Student: The target is a helix-turn-helix transcriptional regulator from Erysipelotrichaceae.

Target sequence: MENEFADRLRLALSMKNMSQQDLVNKTKIGKSTISQYLSGKYKAKQDNISKIADALDVSETWLMGISDEMTRNKLMSTKSPFGPDNEIEEYLCSKGREDLWQTFKSVSNNDSLQILMDSAADLTPEDLEPVLILVQGIRKSKGLE

Starting minibinder sequence: SPRIEALFEMLEDVYEHLKGKKRKKAKRLIKRAREVKEKEPDEEKVERSVDMTLLQLLMMARN

Predicted complex (target, then binder):
Amino acid sequence: MENEFADRLRLALSMKNMSQQDLVNKTKIGKSTISQYLSGKYKAKQDNISKIADALDVSETWLMGISDEMTRNKLMSTKSPFGPDNEIEEYLCSKGREDLWQTFKSVSNNDSLQILMDSAADLTPEDLEPVLILVQGIRKSKGLE
Amino acid sequence: SPRIEALFEMLEDVYEHLKGKKRKKAKRLIKRAREVKEKEPDEEKVERSVDMTLLQLLMMARN
């Protein structure tokens, strides 16, 4: 049975020169559970995926099959690029997206925009069309064209 | 599209630094963004949708 999690788990153990028992010892996940993951019978839940990725020192998203990059993002600073010690501005500007940085700042300073963005997260472009028309009408009434 | 692929790489960058409930929410938002990419033929609409997703992930990461 082909299971990308199981395949990548086996690959990671081989590449890290770790046994199944080594993984059990590091993660504190039961031996039978690890065996079931390796056989492809079960998919690990997020908590166990995180423990396994930590023990193997591999990218969590790679282990889940979301990313092709096995290596954890260690070449960046040990500080999170998105936490208190790092600037979201630096990240977005390094990606050529200063426009998103300006939008991010505007939303961050406006509680109503944050609520709107959270509320709109699962809406389609078609659903949002009336909202855009309303916003443009308000802008015209204020001379903000 | 290289621009859209770059946006998804940025989503993965932020996802790697999220934990707990925020990480679970981010996973669902990224899956939805991939569905929009697959269903929506207008690449500019896809880009705007993924930009919104990225802003949401960054808001979760800052907090």
């Amino acid at each position: 049975m082909e299971n990308e999690f199981a395949d990548r788990l086996r690959l990671a153990l081989s590449m890290k020169n770790m046994s199944q028992q080594d993984l059990v010892n590091k993660t504190k996940i039961g031996k039978s559970t690890i065996s079931q993951y390796l056989s492809g019978k079960y998919k690990a839940k997020q908590d166990n995926i995180s423990k396994i990725a930590d023990a193997l020192d591999v990218s969590e998203t790679w282990l889940m099959g979301i990313s092709d990059e096995m290596t954890r993002n260690k070449l960046m600073s040990t500080k999170s690029p998105f936490g208190p010690d790092n600037e979201i501005e630096e990240y977005l500007c390094s990606k050529g997206r200063e426009d998103l940085w300006q939008t991010f700042k505007s939303v961050s300073n406006n509680d109503s925009l944050q609520i709107l963005m959270d509320s709109a997260a699962d809406l389609t472009p078609e659903d949002l069309e009336p909202v855009l028309i309303l916003v443009q009408g308000i802008r015209k009434s204020k001379g903000l064209e | 599209s290289p621009r859209i692929e770059a946006l998804f790489e940025m989503l993965e960058d932020v996802y790697e630094h999220l934990k707990g409930k925020k990480r679970k929410k981010a996973k669902r938002l990224i899956k939805r963004a991939r569905e929009v990419k697959e269903k929506e033929p207008d690449e500019e609409k896809v880009e705007r949708s993924v930009d919104m997703t990225l802003l949401q992930l960054l808001m979760m990461a800052r907090n």

Tutor: All structures and outcomes here come from comparing computed models of the complex, not from measurements.

Student: Is the binder improved by changing Asp13 to Glu?

Tutor: It appears not; predicted binding is about the same. Asp13, in the binder's first helix, hydrogen-bonds to target Tyr91. The longer Glu keeps that bond, reaches target Met76 and forms a salt bridge with target Lys95, while binder Leu58 loses contact with target Ile88. The starting sequence remains the working design, which changes only when a variant improves on it.

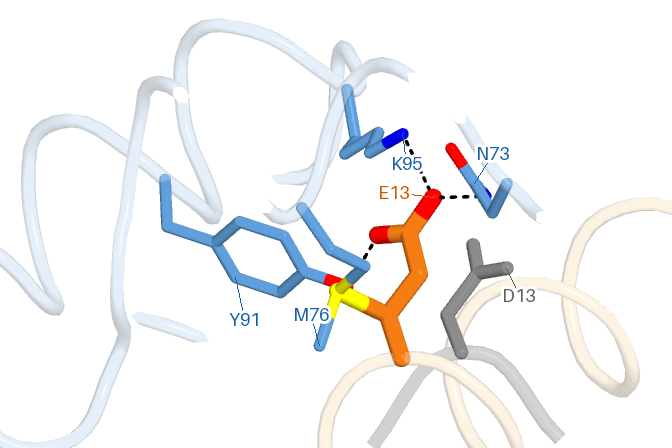
Asp13 to Glu near target Met76, Tyr91 and Lys95, with the old side chain gray, the new one orange and target residues blue. These views use one predicted model apiece and draw its polar contacts as dashes; some don't hold up in repeat predictions, and the text doesn't count them.

Student: Is Arg62 to Lys a gain, a loss or neutral for binding?

Tutor: Neutral, as predicted. Arg62, in the third helix, lies against target Ile88 and Phe104 and hydrogen-bonds to target Ser108 and the Phe82 backbone. Lys retains only the Phe104 contact but pairs with target Asp85, which may compensate.

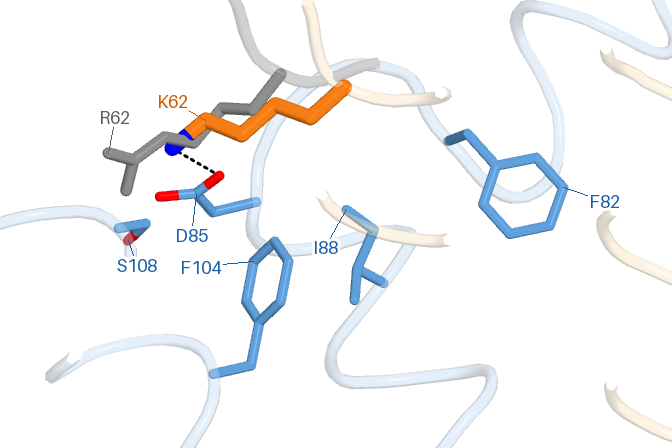
Arg62 to Lys among target Phe82, Asp85, Ile88, Phe104 and Ser108.

Student: True or false: the Glu16 to Leu variant binds less tightly than the working design.

Tutor: False; modelled binding is roughly equal. This first-helix Glu only grazes target Ser59, Glu60 and Thr61, whereas Leu rests against Glu60. Elsewhere, binder Tyr15, His17 and Leu29 gain contacts and binder Ala61 leaves target Phe82, with no net benefit.

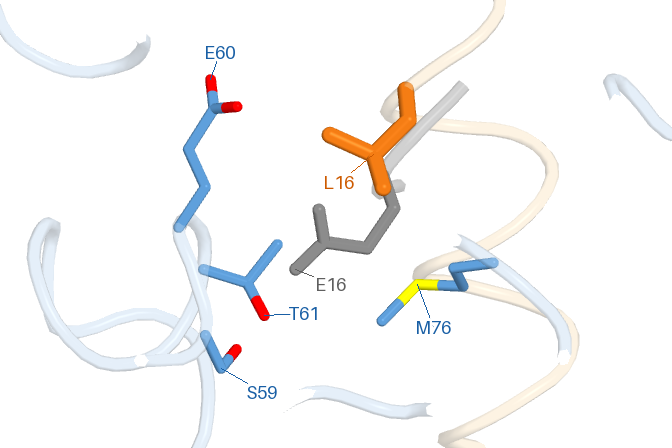
Glu16 to Leu beside target Ser59, Glu60 and Thr61.

Student: With Lys24 to Ser in the binder, would the complex be more or less stable?

Tutor: About equally stable, by prediction. Lys24, in the second helix, merely brushes target Gln46, and Ser makes no lasting contact, so there seems little to lose.

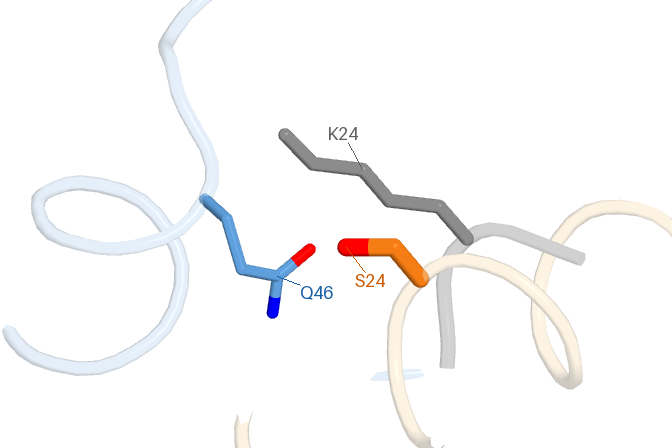
Lys24 to Ser near target Gln46.

Student: Does Met10 to Glu make a better or a worse binder?

Tutor: A worse one, in the prediction. Met10, in the first helix, nestles against target Tyr91 and Lys95. Glu keeps only Lys95; binder Asp13 also loses its hold on Tyr91, and binder Leu58 parts from target Ile88. A flexible nonpolar chain probably suits the tyrosine ring better than a carboxylate does.

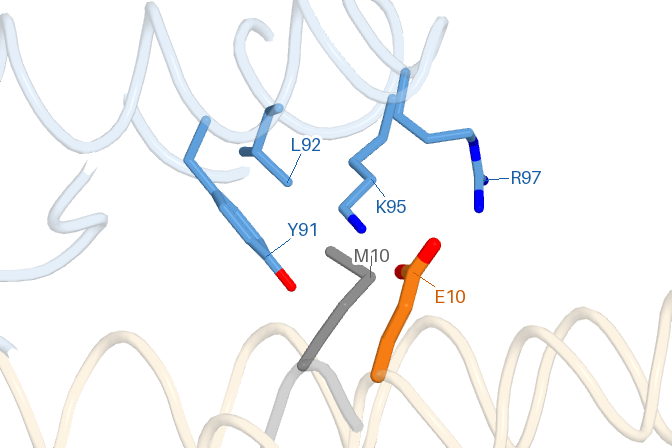
Met10 to Glu with target Tyr91, Leu92, Lys95 and Arg97.

Student: Is binding better after Asp51 to Trp together with Met59 to Trp?

Tutor: No, it is predicted to be worse. Both sit in the third helix. Trp51 still meets target Leu100 but forfeits the salt bridge to target Arg97. Trp59 keeps methionine's contacts with target Phe104, Val107, Ser108 and Met117, adding Gln114 and a hydrogen bond to Asp118. Binder Leu55 loses Leu100. The missing charge pair or the added bulk could be responsible; this variant cannot separate them.

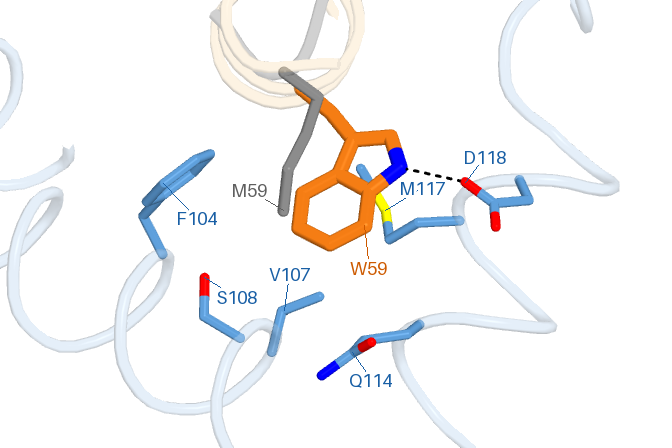
Met59 to Trp among target Phe104, Val107, Met117 and Asp118.

Student: Is the binder improved by combining Met10 to Glu with Val14 to Phe?

Tutor: It appears not; predicted binding worsens. Val14, in the first helix, touches target Phe82, and Phe reaches target Pro81 as well. But Glu10 hardly engages the target, and binder Asp13 again lets go of target Tyr91. The larger ring does not rescue a design carrying Glu10.

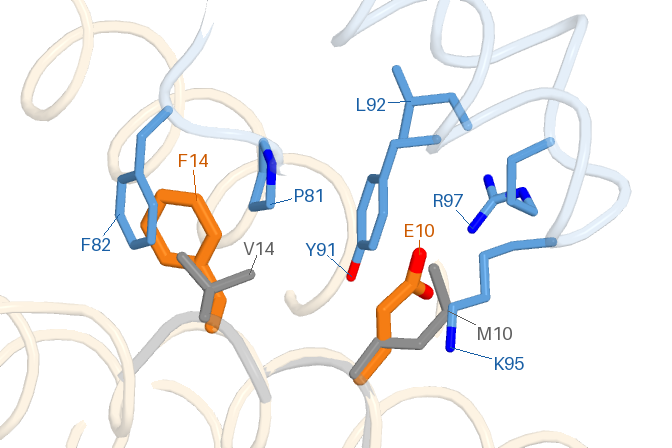
Met10 to Glu and Val14 to Phe near target Pro81, Phe82, Tyr91 and Lys95, with the old binder overlaid on the new pose.

Student: Label Leu7 to Thr plus Arg32 to Met as gain, loss or neutral.

Tutor: A predicted gain. In the first helix, Leu7 scarcely reaches target Arg97, whereas Thr, with its hydroxyl, hydrogen-bonds to it. In the second, Met32 gives up arginine's salt bridge with target Asp122 but stays against that residue, and binder Leu29 now meets target Ala121. Either replacement could account for the gain, and both enter the working design.

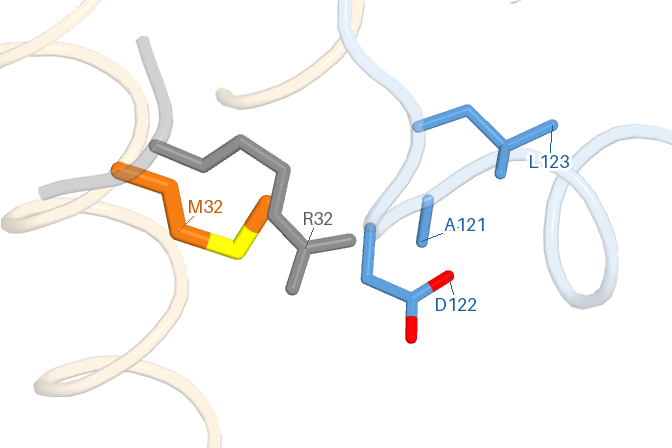
Arg32 to Met beside target Ala121, Asp122 and Leu123.

Student: True or false: Met59 to Leu binds less tightly than this new working design.

Tutor: False; computed binding is roughly equal. Both side chains touch target Phe104 and Val107, with Leu trading target Ser108 for Met117. Binder Gln56 loses Met117, while binder Lys25 gains a salt bridge to target Asp118. This largely nonpolar patch seems to accept either medium-sized hydrophobic residue. Met59 stays.

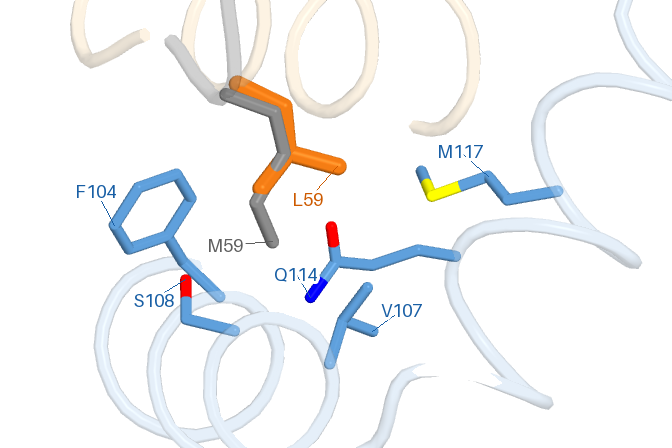
Met59 to Leu among target Phe104, Val107, Ser108 and Met117.

Student: Would Val14 to Phe alone make the complex more or less stable?

Tutor: Less stable, in the model. Phe14 lies against target Tyr91 instead of Phe82, and binder Leu58 also loses Phe82. Binder Tyr15 and Lys45 lose contacts too, though binder Leu54 picks up target Leu100. The ring may be too bulky to preserve the fit that valine allows.

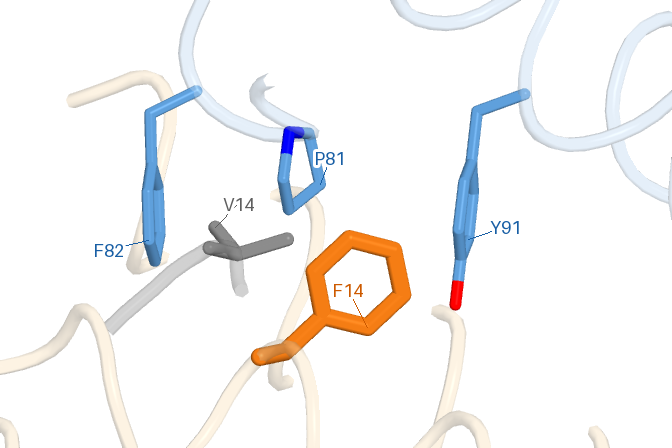
Val14 to Phe with target Pro81, Phe82 and Tyr91.

Student: Does Glu16 to Lys give a better or a worse binder?

Tutor: Neither; predicted affinity stays comparable. Glu16 only skims target Ser59 and Glu60 here, and Lys finds no steady partner, which may be why reversing the charge matters so little.

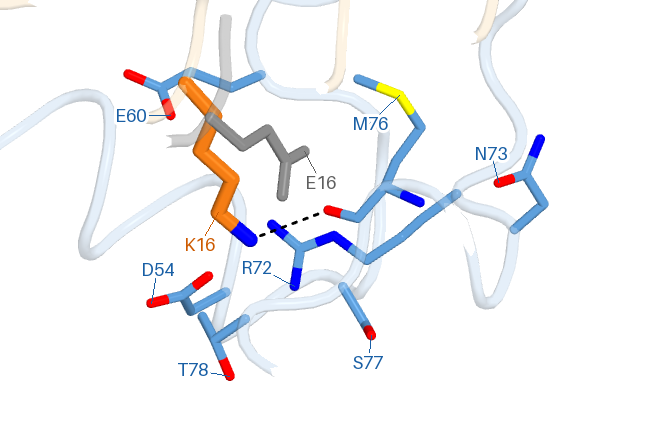
Glu16 to Lys near target Glu60, Arg72 and Asn73.

Student: Is binding better after His17 to Asn, or not?

Tutor: Not better; it is essentially unchanged in the prediction. His17, in the first helix, leans on target Phe82, and the smaller Asn does likewise, so the histidine ring appears dispensable.

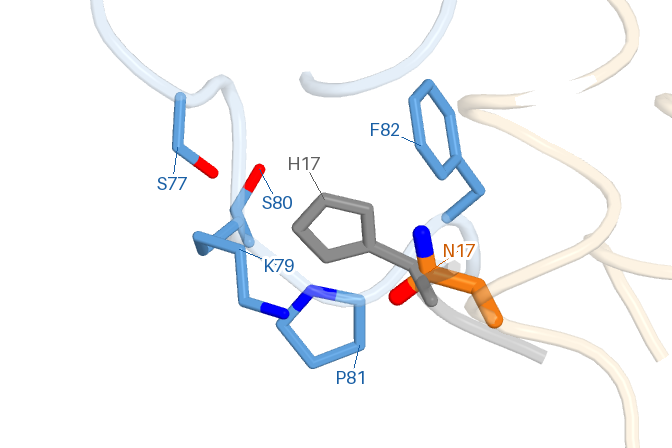
His17 to Asn beside target Ser80, Pro81 and Phe82.

Student: Is the binder improved by Arg23 to Tyr?

Tutor: Apparently not; expected binding holds level. This second-helix Arg touches target Gln46 and forms a salt bridge with target Glu60. Tyr keeps only Gln46, while binder His17 gains target Met76. That salt bridge does not seem essential.

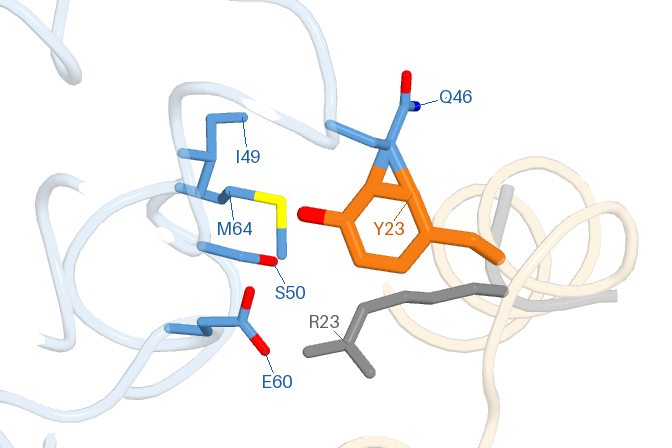
Arg23 to Tyr near target Gln46 and Glu60.

Student: Gain, loss or neutral for Lys27 to Gly?

Tutor: Neutral, as modelled. Lys27 extends from the second helix across target Met64 and Ile66, and Gly leaves only a faint touch on Met64. Binder Lys31 also approaches the like-charged target Lys43, and binder Lys45 loses target Pro125. These changes look unfavorable, so the contacts don't explain the result.

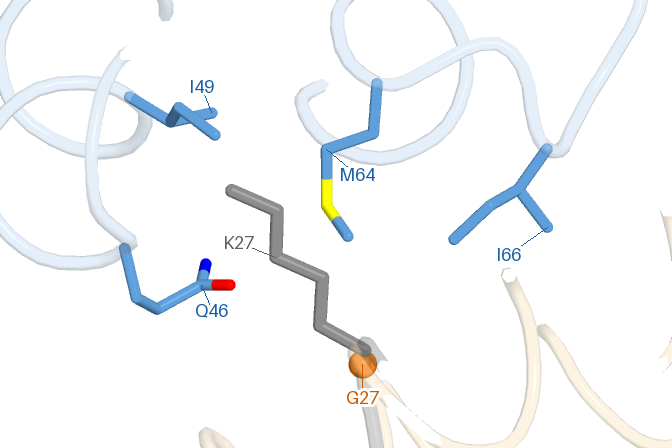
Lys27 to Gly near target Met64 and Ile66.

Student: True or false: Glu16 to Asp with Lys27 to Ile weakens binding.

Tutor: False; predicted binding is about equal. Asp16 stays peripheral, just grazing target Asn73. Ile27 keeps target Met64 and exchanges target Ile66 for Gln46, while binder Lys31 takes up Ile66. The contacts seem mostly redistributed.

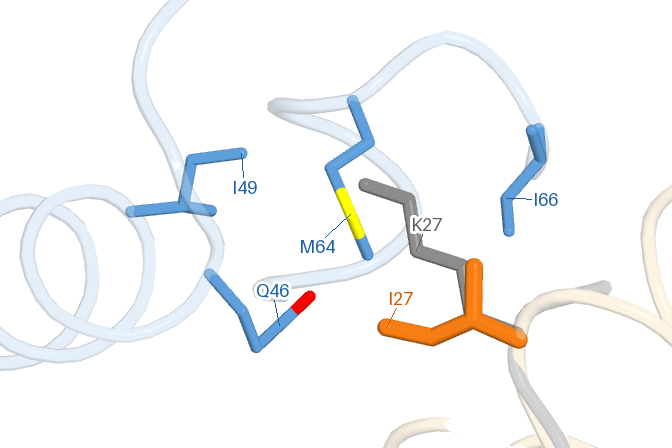
Lys27 to Ile among target Gln46, Met64 and Ile66.

Student: If Glu12 to His and Ala61 to Gly went in, would the complex be more or less stable?

Tutor: About equally stable, by computation. Glu12, in the first helix, hydrogen-bonds to target Ser59, Thr61 and Ser67; His simply rests on Thr61. In the third helix, Gly61 nearly loses alanine's contact with target Phe82. Why these losses are tolerated is unclear.

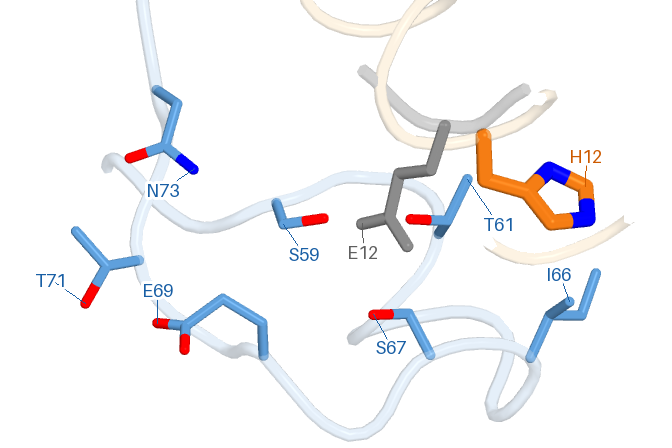
Glu12 to His beside target Ser59, Thr61 and Ser67.

Student: Does Gln56 to Asn turn this into a better or a worse binder?

Tutor: A better binder, by prediction. Gln56, in the third helix, sits against target Met117 and Ala121 and hydrogen-bonds to target Asp118. The shorter Asn keeps the packing but drops that bond. Binder Lys25 now pairs with Asp118, and binder Leu29 reaches target Asp122. The smaller amide may let its neighbors settle better, although the same Lys25 bridge brings no gain in the Leu59 variant. Asn56 joins the working design.

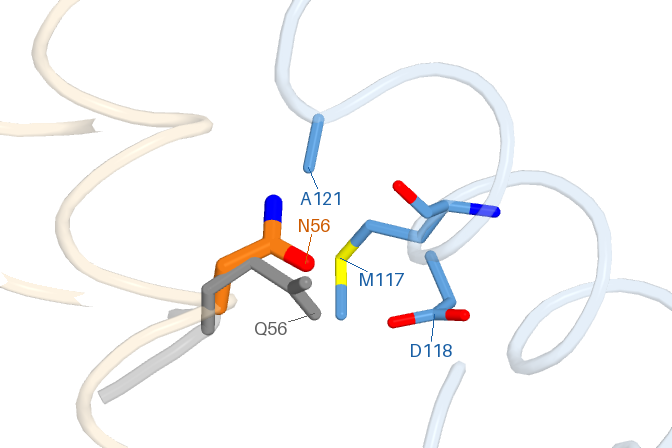
Gln56 to Asn with target Met117, Asp118 and Ala121.

Student: Is binding better after Glu16 to Asp on its own?

Tutor: Not better; the prediction is about the same. In this working design, Glu16 hydrogen-bonds to target Ser59 and the Glu60 backbone. The shorter Asp holds no stable contact, suggesting those bonds contribute little.

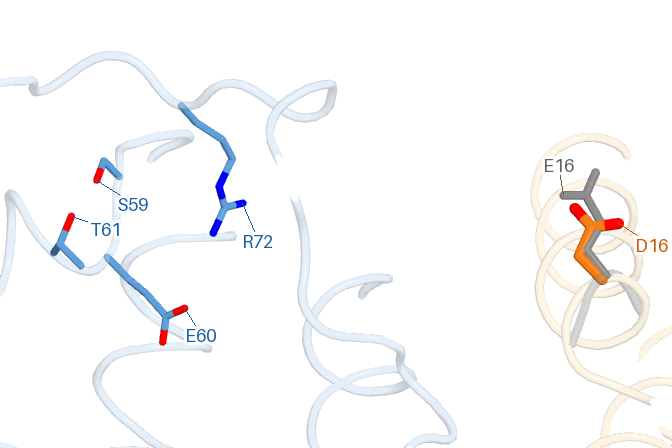
Glu16 to Asp near target Ser59 and Glu60.

Student: Is the binder improved by Asn56 to Lys?

Tutor: It appears not; modelled binding worsens. Lys56 keeps target Ala121 but loses Met117. It forms a salt bridge with target Asp118 as binder Lys25 loses its own, and binder Met52 gains target Ala120. The new charge pair probably just displaces an existing one, at a cost in packing.

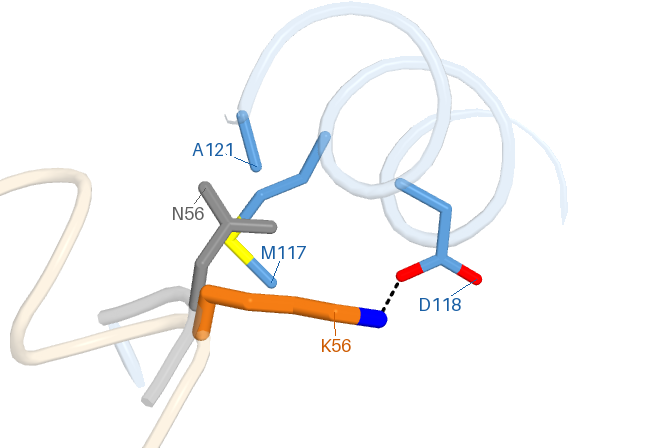
Asn56 to Lys with target Met117, Asp118 and Ala121.

Student: Which design is best overall?

Tutor: The one carrying Leu7 to Thr, Arg32 to Met and Gln56 to Asn. It is predicted to bind far better than the start, with a confidently modelled interface.

Final sequence: SPRIEATFEMLEDVYEHLKGKKRKKAKRLIKMAREVKEKEPDEEKVERSVDMTLLNLLMMARN

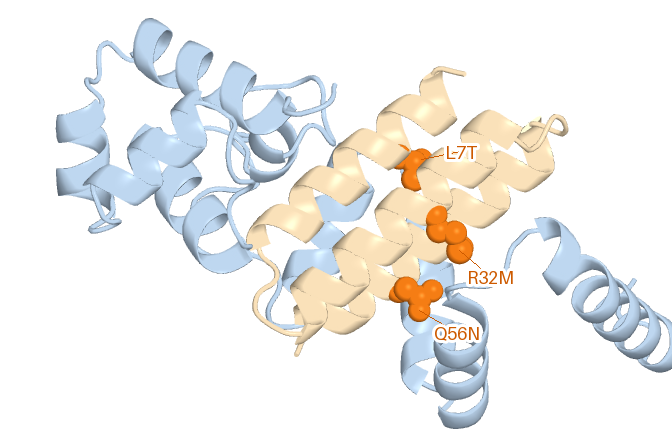
The whole final complex, with the target pale blue, the binder pale orange and side chains that differ from the start as orange spheres.

Student: What does this target want from a binder?

Tutor: The predictions favor a nonpolar face on the third helix, where binder Leu55, Leu58 and Met59 surround target Phe104, flanked by salt bridges from binder Asp51 to target Arg97 and binder Arg62 to target Asp85. The leucines' role is inferred from contacts alone. Position 59 also accepts Leu, and 62 accepts Lys. At 56, compact Asn is favored over both Gln and Lys.

On the binder's first helix, they favor Met10 and an acidic residue at 13 against target Tyr91, with small Val14 against target Phe82. Thr7 and Met32 are favored as a pair. Binder positions 12, 16, 17, 23, 24, 27 and 61 tolerate the replacements tried, even where contacts vanish.

The predictions argue against Glu at 10, Phe at 14, Lys at 56 and tryptophans together at 51 and 59. An added salt bridge or a larger side chain has to be weighed against what its neighbors lose.